# Reading a minibinder's interface with galactokinase

A phenylalanine projects from a β-strand of *Klebsiella pneumoniae* galactokinase, and the first and third helices of a 63-residue minibinder both lean on it. Around it lies the rest of the site: neighbouring strands, a glycine-rich loop and several helices. All structures and binding outcomes here are computed, and none is an experimental measurement.

Target sequence: SMPFCLEVLFINSNFKFSFVGSEYNTRREQCETGARFFQQPALRDVTLEQFNAVAHELDPVVAKRVRHVLTENARTVEAASALEKGDLKRMGELMAESHASMRDDFEITVPQIDTLVEIVKAAIGDKGGVRMTGGGFGGCVVALIPEDLVDTVQQAVANEYEAKTGIKETFYVCKPSQGAGQC

Starting binder: DNSDELIKFFEEKFKERKEFYRKNNIDFDEEELDKMLDEAKELIKKGKYLALVLYVMRYLKFF

Computed backbone of the complex, before any changes:
């Protein structure tokens, strides 16, 4: 079990998912272009060492998409290890890096989601993690935080999100079951 | 119990994703998406929210 009580928050931005069909196809095509560059069926078969050796030869935008996919694969493996060890600080770092990668390298976030993530991040500091979840271009944010910060986060989001975006959020507060960090 | 509300939320989001794919003529494996939703629902029903966090972090890998 975890050495402290963690809670999971899902926060729906309630931003309407639209205007993204061509953006989805573009990302898929860019990833396929990257995989073909390495003569592989998919990017999951490409190592970071292979990529780093020749990244400068790729189209710069394709290189960003490839970097995101490869580093995100690595982050998800490390996240499982960090969570198993109860290393919430490292888990939070990985979630923040994942979000930054989705925003900057894969370019699949929207301002409303980034605002929501920033509000939560400011409230939790290095004591938890937060990132976008789902297929991108809107949707939901997931946060992993100590139980004693839940009210602080809820209040911060309630005070700031609608004020900054004009949209009211929806919260889902989830307590882990026994054996997953019970207090 | 928030589990029913969260399950409904996930069902709605997966339905919206499928409709998005169909509307935009994007090929997708419907059986794979249905299995992903079922797995998420089982984690929610069992209260395994830490595992759900790891699961949702992997979501984009199927695109």
């Amino acid at each position: 079990s975890m050495p402290f009580c963690l809670e999971v928050l899902f926060i729906n931005s309630n931003f309407k998912f639209s205007f993204v069909g061509s953006e989805y196809n573009t990302r898929r095509e860019q990833c396929e272009t990257g995989a073909r560059f390495f003569q592989q069926p998919a990017l999951r078969d490409v190592t970071l060492e292979q990529f780093n050796a020749v990244a400068h030869e790729l189209d710069p935008v394709v290189a960003k998409r490839v970097r995101h996919v490869l580093t995100e694969n690595a982050r998800t493996v490390e996240a499982a290890s960090a969570l198993e060890k109860g290393d919430l600080k490292r888990m939070g770092e990985l979630m923040a890096e994942s979000h930054a990668s989705m925003r900057d390298d894969f370019e699949i976030t929207v301002p409303q989601i980034d605002t929501l993530v920033e509000i939560v991040k400011a409230a939790i500091g290095d004591k938890g993690g937060v990132r976008m979840t789902g297929g991108g271009f809107g949707g939901c944010v997931v946060a992993l935080i100590p139980e004693d910060l839940v009210d602080t986060v809820q209040q911060a989001v309630a005070n700031e999100y609608e004020a900054k975006t004009g949209i009211k959020e929806t919260f889902y507060v989830c307590k882990p079951s026994q054996g997953a960090g019970q207090c | 119990d928030n589990s029913d509300e969260l399950i409904k939320f996930f069902e709605e989001k997966f339905k919206e994703r499928k409709e998005f794919y169909r509307k935009n003529n994007i090929d997708f494996d419907e059986e794979e998406l249905d299995k992903m939703l079922d797995e998420a629902k089982e984690l929610i029903k069992k209260g395994k929210y830490l595992a759900l966090v790891l699961y949702v972090m992997r979501y984009l890998k199927f695109f």

That phenylalanine is the target's Phe10. Each mutant below is made from, and compared with, the template, meaning the best design up to that point.

## The strands and the helices beside them

The first mutant changes the binder's phenylalanine 9 to glutamine and tyrosine 49 to phenylalanine. Its predicted affinity comes out far behind the template's. In the first helix, Phe9 rests against the target's Asn12, Cys140 and Tyr172. Glutamine keeps Tyr172 and hydrogen-bonds to Asn12, but loses Cys140. In the third helix, removing the hydroxyl of Tyr49 preserves contact with the target's Val8, Cys174 and Lys175 but gives up Pro176. A polar amide may be a poor substitute for a greasy ring, though either edit could be responsible. Neither is kept.

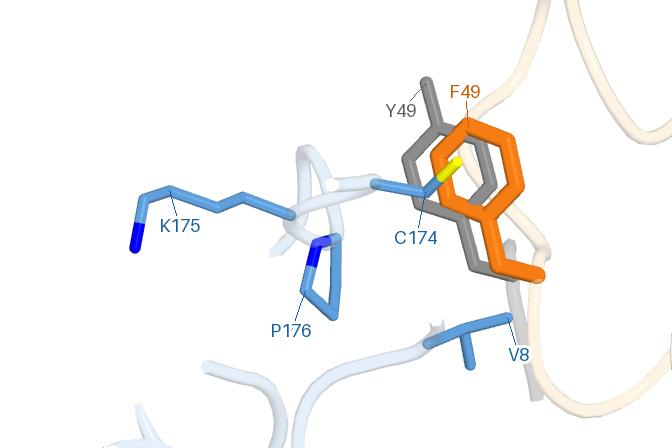
Tyrosine 49 to phenylalanine beside the target's Val8, Cys174, Lys175 and Pro176, with the old side chain gray, the new one orange and target residues blue. Only one of the repeated predictions is pictured each time, with dashes for its possible hydrogen bonds; the description keeps to bonds found in a majority of the models.

Given methionine 57 to isoleucine and phenylalanine 62 to proline, the next mutant is expected to surpass the template in binding. Met57, in the third helix, reaches the target's Ala79, Met95 and Arg131, while the shorter, branched isoleucine sits against Thr76 and Arg131. In the binder's tail, Phe62 has no lasting contact, whereas proline meets the target's Phe106 and Ile108. Elsewhere, the binder's Glu5 and Leu50 lose touch with the target's Tyr172 and Leu83, respectively. Proline restricts the backbone and may settle the tail on a hydrophobic patch, but the credit belongs to the pair. Both edits enter the template.

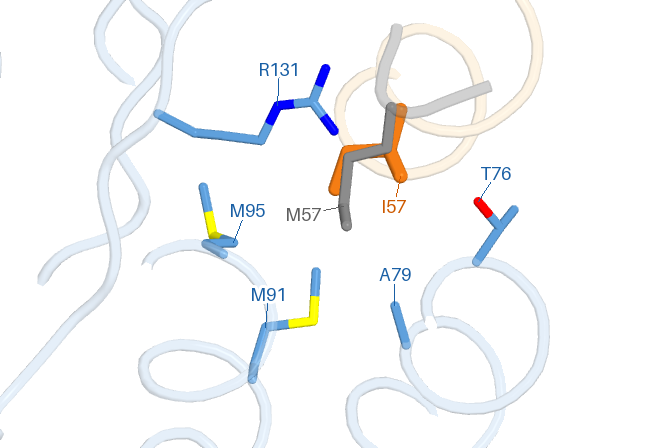
Methionine 57 to isoleucine among the target's Thr76, Ala79, Met91, Met95 and Arg131.

Changing phenylalanine 9 to methionine leaves the modelled hold on the target tighter. Methionine retains the target's Cys140 and Tyr172 while releasing Asn12, and the binder's Lys13 gains a hydrogen bond to the backbone of the target's Gly138. A flexible, nonpolar chain plausibly fits here more comfortably than a rigid ring, while preserving the greasy contact that glutamine could not supply. Met9 is carried forward.

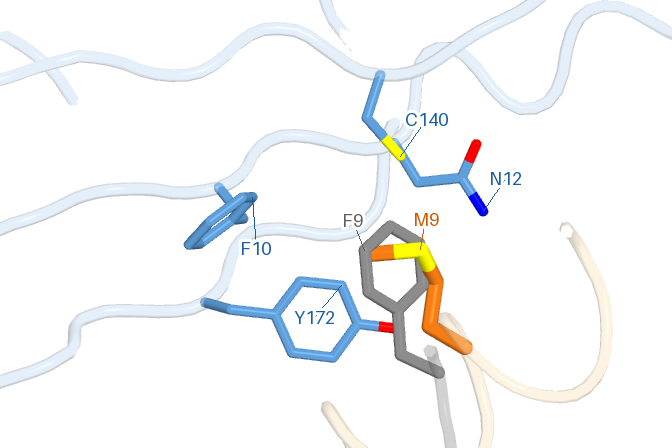
Phenylalanine 9 to methionine near the target's Phe10, Asn12, Cys140 and Tyr172.

## The binder's loops and the end of its third helix

With aspartate 27 to glutamate and leucine 60 to methionine, computed affinity comes out about even with the template's. Neither acid at binder loop position 27 makes a lasting contact. Leu60 only grazes the target's Gly134, and methionine extends that light touch to Gly135. Glycines have no side chains to enclose a hydrophobic group, so there is probably little to gain. The template is unchanged.

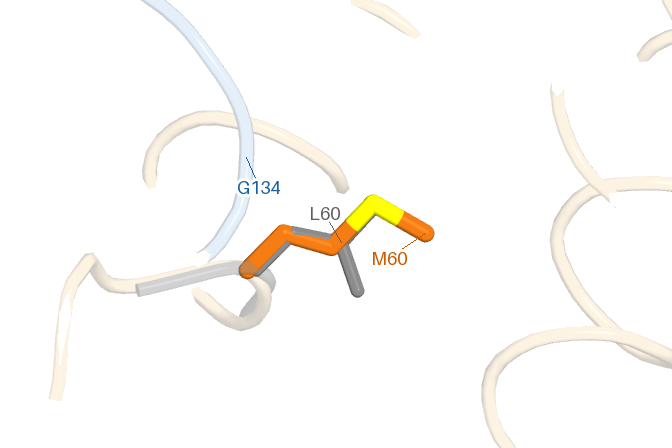
Leucine 60 to methionine beside the target's Gly134.

A mutant carrying lysine 61 to arginine and phenylalanine 63 to valine is expected to roughly equal the template in binding. Lys61 skims the target's Glu72, Asn73, Thr76 and Gly134, while arginine lies against Glu72 and hydrogen-bonds to Asn73. At the binder's tip, Phe63 meets the target's Tyr24, Arg27 and Phe106, and valine keeps only Phe106. The backbone of binder Asp27 gains a hydrogen bond to target Arg28, but bonds from binder Lys13 to target Gly138 and binder Gly47 to target Ser177 disappear. These shifts may cancel, or each may matter little. Neither edit is adopted.

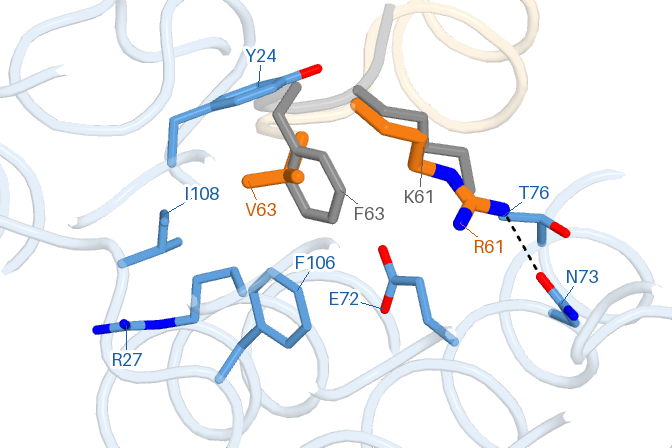
Lysine 61 to arginine and phenylalanine 63 to valine, with the target's Tyr24, Arg27, Glu72, Asn73, Thr76 and Phe106.

Leucine 52 to methionine, in the third helix, loosens the predicted hold and is discarded. Both side chains touch the target's Phe10, so the contacts do not explain the loss. Branched leucine may fit the ring more snugly, or lose less freedom on binding. The exchange that suits one hydrophobic position need not suit another.

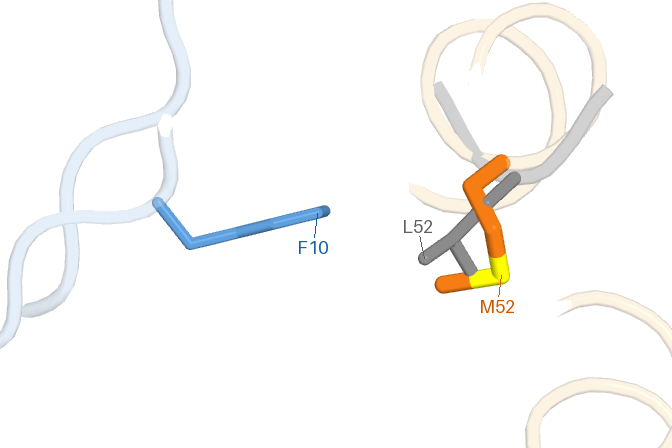
Leucine 52 to methionine against the target's Phe10.

For leucine 60 to methionine alone, modelled affinity comes out level with the template's. Methionine again brushes the target's Gly134 and Gly135, where leucine brushes only Gly134. This suggests that the earlier pairing with Glu27 concealed no real benefit. Leu60 stays.

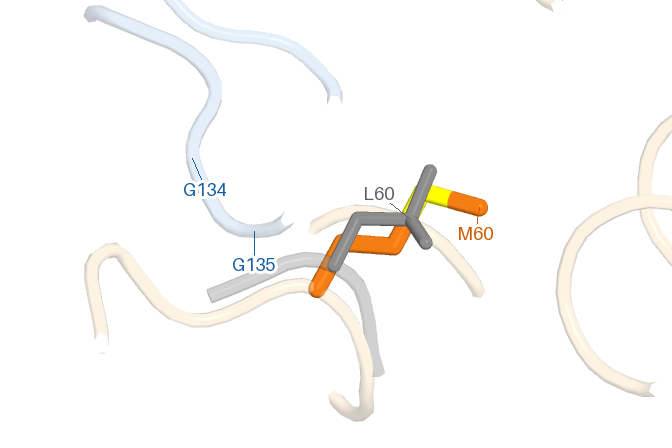
Leucine 60 to methionine alongside the target's Gly134 and Gly135.

Given only lysine 61 to arginine, the mutant is expected to bind about as well as the template. Arginine again replaces glancing contacts with packing at the target's Glu72 and a hydrogen bond to Asn73. Binder Phe63 picks up target Arg28, while binder Lys13 loses its bond to target Gly138. Surface hydrogen bonds compete with water, which may be why the new one earns so little. Lys61 stays.

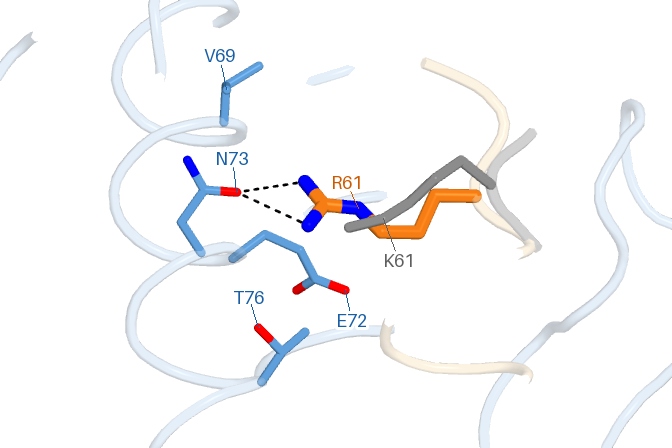
Lysine 61 to arginine near the target's Val69, Glu72, Asn73 and Thr76.

Combining leucine 60 to methionine with lysine 61 to arginine leaves the predicted hold much as it was. Methionine grazes the target's Thr133, Gly134 and Gly135, and arginine repeats its contacts with Glu72 and Asn73. The binder's Lys13 and Gly47 lose their bonds to the target's Gly138 and Ser177, respectively. The edits show no sign of cooperating, and the template stands.

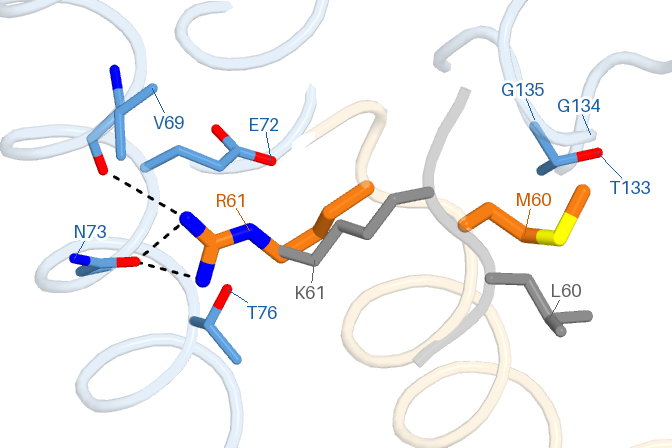
Leucine 60 to methionine and lysine 61 to arginine, with the target's Glu72, Asn73, Thr76, Thr133, Gly134 and Gly135.

## Around the rim, from the target's Tyr24 to its Tyr172

The computed affinity of the tyrosine 21 to leucine mutant comes out about even with the template's. Both residues, near the end of the binder's first helix, rest on the target's Tyr24. A nonpolar surface seems sufficient here, without a ring or hydroxyl. The template keeps Tyr21.

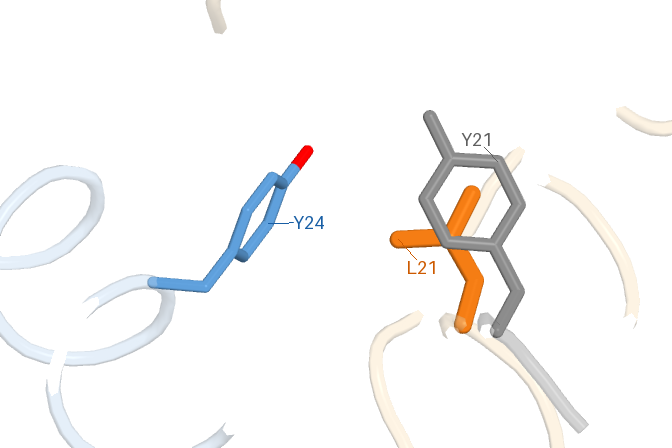
Tyrosine 21 to leucine against the target's Tyr24.

With lysine 46 to arginine and lysine 48 to glutamate, the mutant is expected to match the template in binding. Position 46, in the binder's second helix, hydrogen-bonds to the target's Ser177 through its backbone, which arginine does equally well. Lys48, in the following loop, only brushes Ser177, and glutamate makes no lasting contact. Such slight side-chain involvement probably explains why even a charge reversal is tolerated. Neither edit is kept.

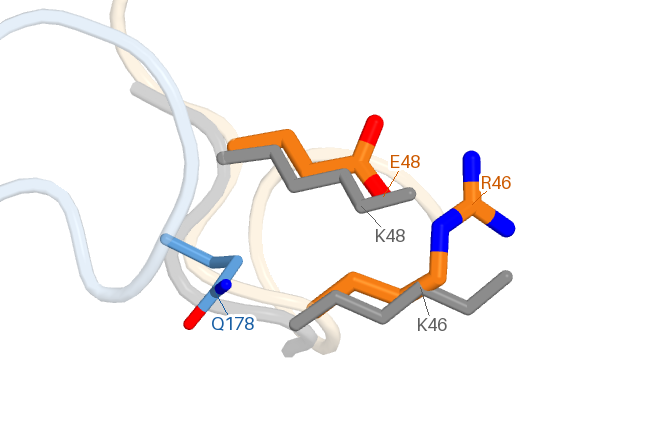
Lysine 46 to arginine and lysine 48 to glutamate near the target's Gln178.

Lysine 13 to methionine leaves the modelled hold essentially unchanged. From the first helix, lysine hydrogen-bonds to the target's Asn12 and the backbone of Gly138, while methionine merely skims Gly134. Binder Met9 gains contact with target Phe10, but binder Phe20 loses target Phe19, and binder Val56 loses target Phe10 and Thr133. The lysine's bonds appear dispensable, so they are unlikely to be the whole reason for the earlier gain with Met9. Lys13 remains.

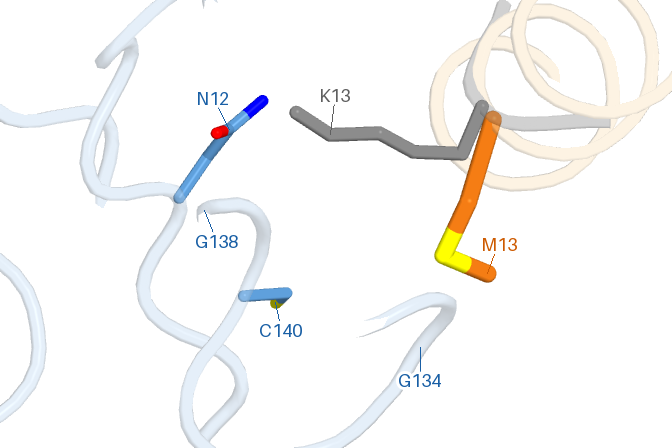
Lysine 13 to methionine among the target's Asn12, Gly134, Gly138 and Cys140.

With asparagine 2 to tyrosine and glutamate 5 to isoleucine, predicted affinity falls far behind the template's. In the current template, both Asn2 and Glu5 lie against the target's Tyr172. Isoleucine keeps that contact, but tyrosine abandons it and only grazes Val173. Asparagine and glutamate are well suited to the start of a helix, so replacing them might unsettle this end of the binder. That is an inference, and the two effects cannot be separated. Both edits are dropped.

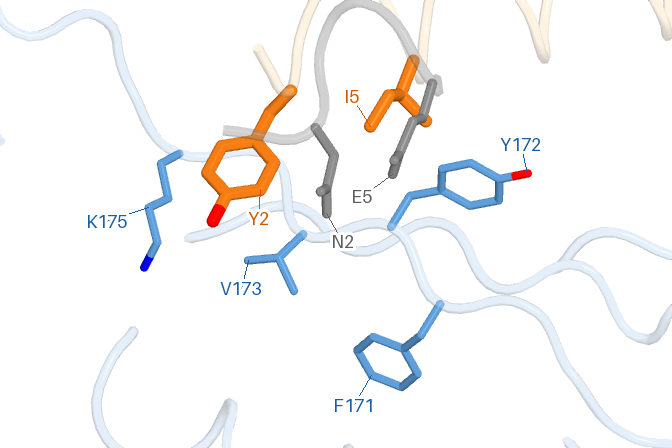
Asparagine 2 to tyrosine and glutamate 5 to isoleucine beside the target's Phe171, Tyr172, Val173 and Lys175.

Given phenylalanine 63 to valine alone, the mutant is expected to bind on a par with the template. This time valine retains the phenylalanine's contacts with the target's Tyr24, Arg27 and Phe106. A smaller hydrophobic group apparently serves at the binder's tip. The template keeps Phe63.

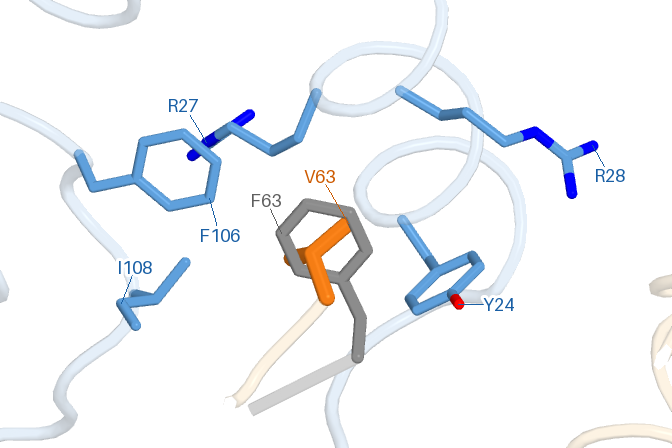
Phenylalanine 63 to valine near the target's Tyr24, Arg27, Arg28, Phe106 and Ile108.

## The glycine-rich loop and the face beneath the third helix

Arginine 17 to leucine and phenylalanine 20 to leucine, both in the first helix, together loosen the computed hold. Arg17 skims the target's Gly134, Gly135 and Gly136, while its replacement only brushes Tyr24. Phe20 spreads across the target's Phe19, Val20, Gly21 and Tyr24, and leucine keeps just Val20 and Tyr24. Hydrogen bonds from the binder's Lys13, Asn24 and Gly47 also vanish, although its Phe63 gains target Arg28. Losing the broad ring is a plausible cause, but losing the arginine may matter too. Neither edit is kept.

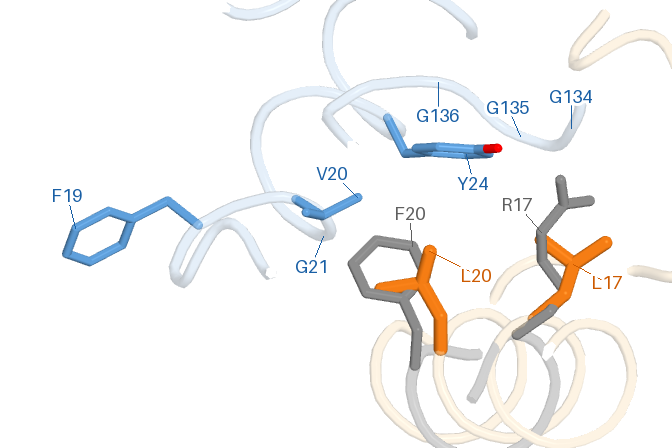
Arginine 17 to leucine and phenylalanine 20 to leucine, with the target's Phe19, Val20, Gly21, Tyr24 and Gly134 to Gly136.

For leucine 50 to tyrosine with valine 56 to tyrosine, both in the third helix, modelled affinity comes out behind the template's. Leu50 touches the target's Pro176 and Ala180. Tyrosine adds the target's Met2, Leu6, Val8 and Leu144, along with a hydrogen bond to that Leu6's backbone. Tyr56 keeps valine's partners, the target's Phe10 and Thr133. Binder Phe63 gains target Arg28, and binder Lys13 loses its bond to target Gly138. The added contacts do not explain the decline, though bulky rings may keep the helix from seating well. The template stands.

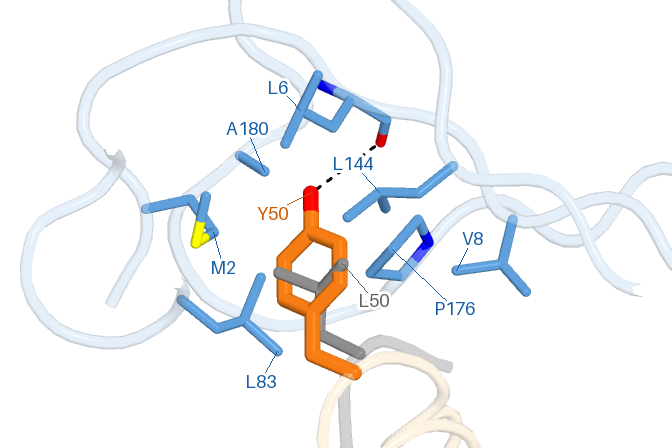
Leucine 50 to tyrosine among the target's Met2, Leu6, Val8, Leu83, Leu144, Pro176 and Ala180.

Given valine 56 to tyrosine and arginine 58 to methionine, the mutant is expected to fall far short of the template in binding. Tyr56 keeps the target's Thr133 but trades Phe10 for Phe137. Methionine touches the target's Thr76, as arginine does, but carries no charge. Binder Leu54 loses target Ala79, while the backbones of binder Leu60 and target Gly135 form a hydrogen bond. Both mutants with Tyr56 fare worse in the models, which hints at crowding, though neither tests it alone. These edits are discarded too.

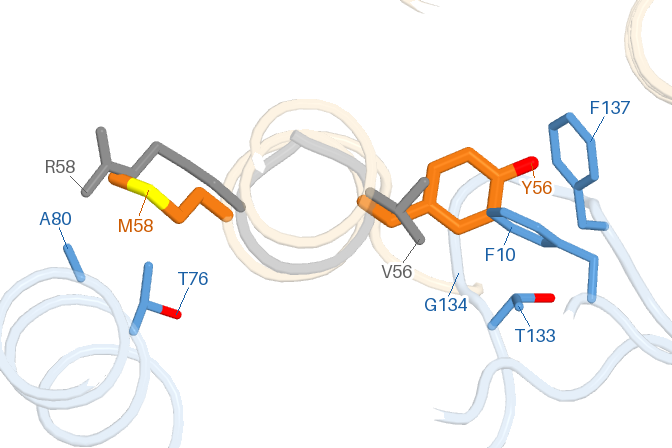
Valine 56 to tyrosine and arginine 58 to methionine, with the target's Phe10, Thr76, Ala80, Thr133, Gly134 and Phe137.

## The whole interface

The best design carries phenylalanine 9 to methionine, methionine 57 to isoleucine and phenylalanine 62 to proline. It is predicted to bind better than the starting design, and its interface is modelled with confidence.

Final binder: DNSDELIKMFEEKFKERKEFYRKNNIDFDEEELDKMLDEAKELIKKGKYLALVLYVIRYLKPF

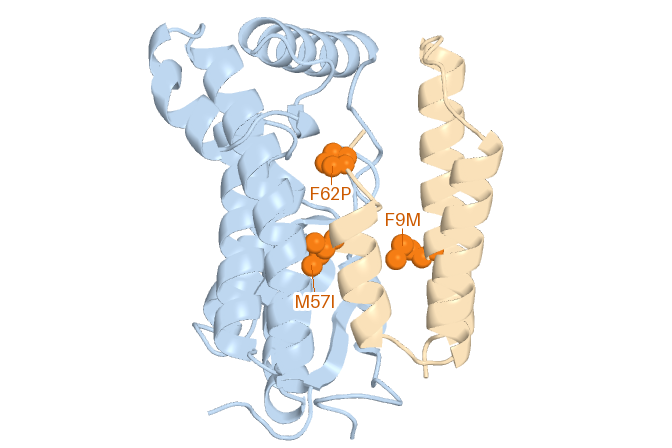
The final complex, with the target pale blue, the binder pale orange and side chains that differ from the start as orange spheres.

The predictions favor a closely fitted hydrophobic centre. The binder's Leu6, Phe10, Leu52 and Val56 gather around the target's Phe10, with leucine preferred over methionine at 52. Binder position 9 does best with flexible, nonpolar methionine against the target's Cys140 and Tyr172. Ile57, against the target's Thr76 and Arg131, and Pro62, against its Ile108, are favored as a pair.

On evidence from paired edits, the models also favor keeping the binder's polar Asn2 and Glu5, its aromatic Phe20 and Tyr49, and its charged Arg17 and Arg58. They argue for caution with glutamine at 9 and bulky tyrosines at 50 and 56. Binder positions 13, 21, 27, 46, 48, 60, 61 and 63 tolerate the substitutions tried. Against this target, fit on the hydrophobic surfaces appears to count for more in predicted binding than extra hydrogen bonds at the rim.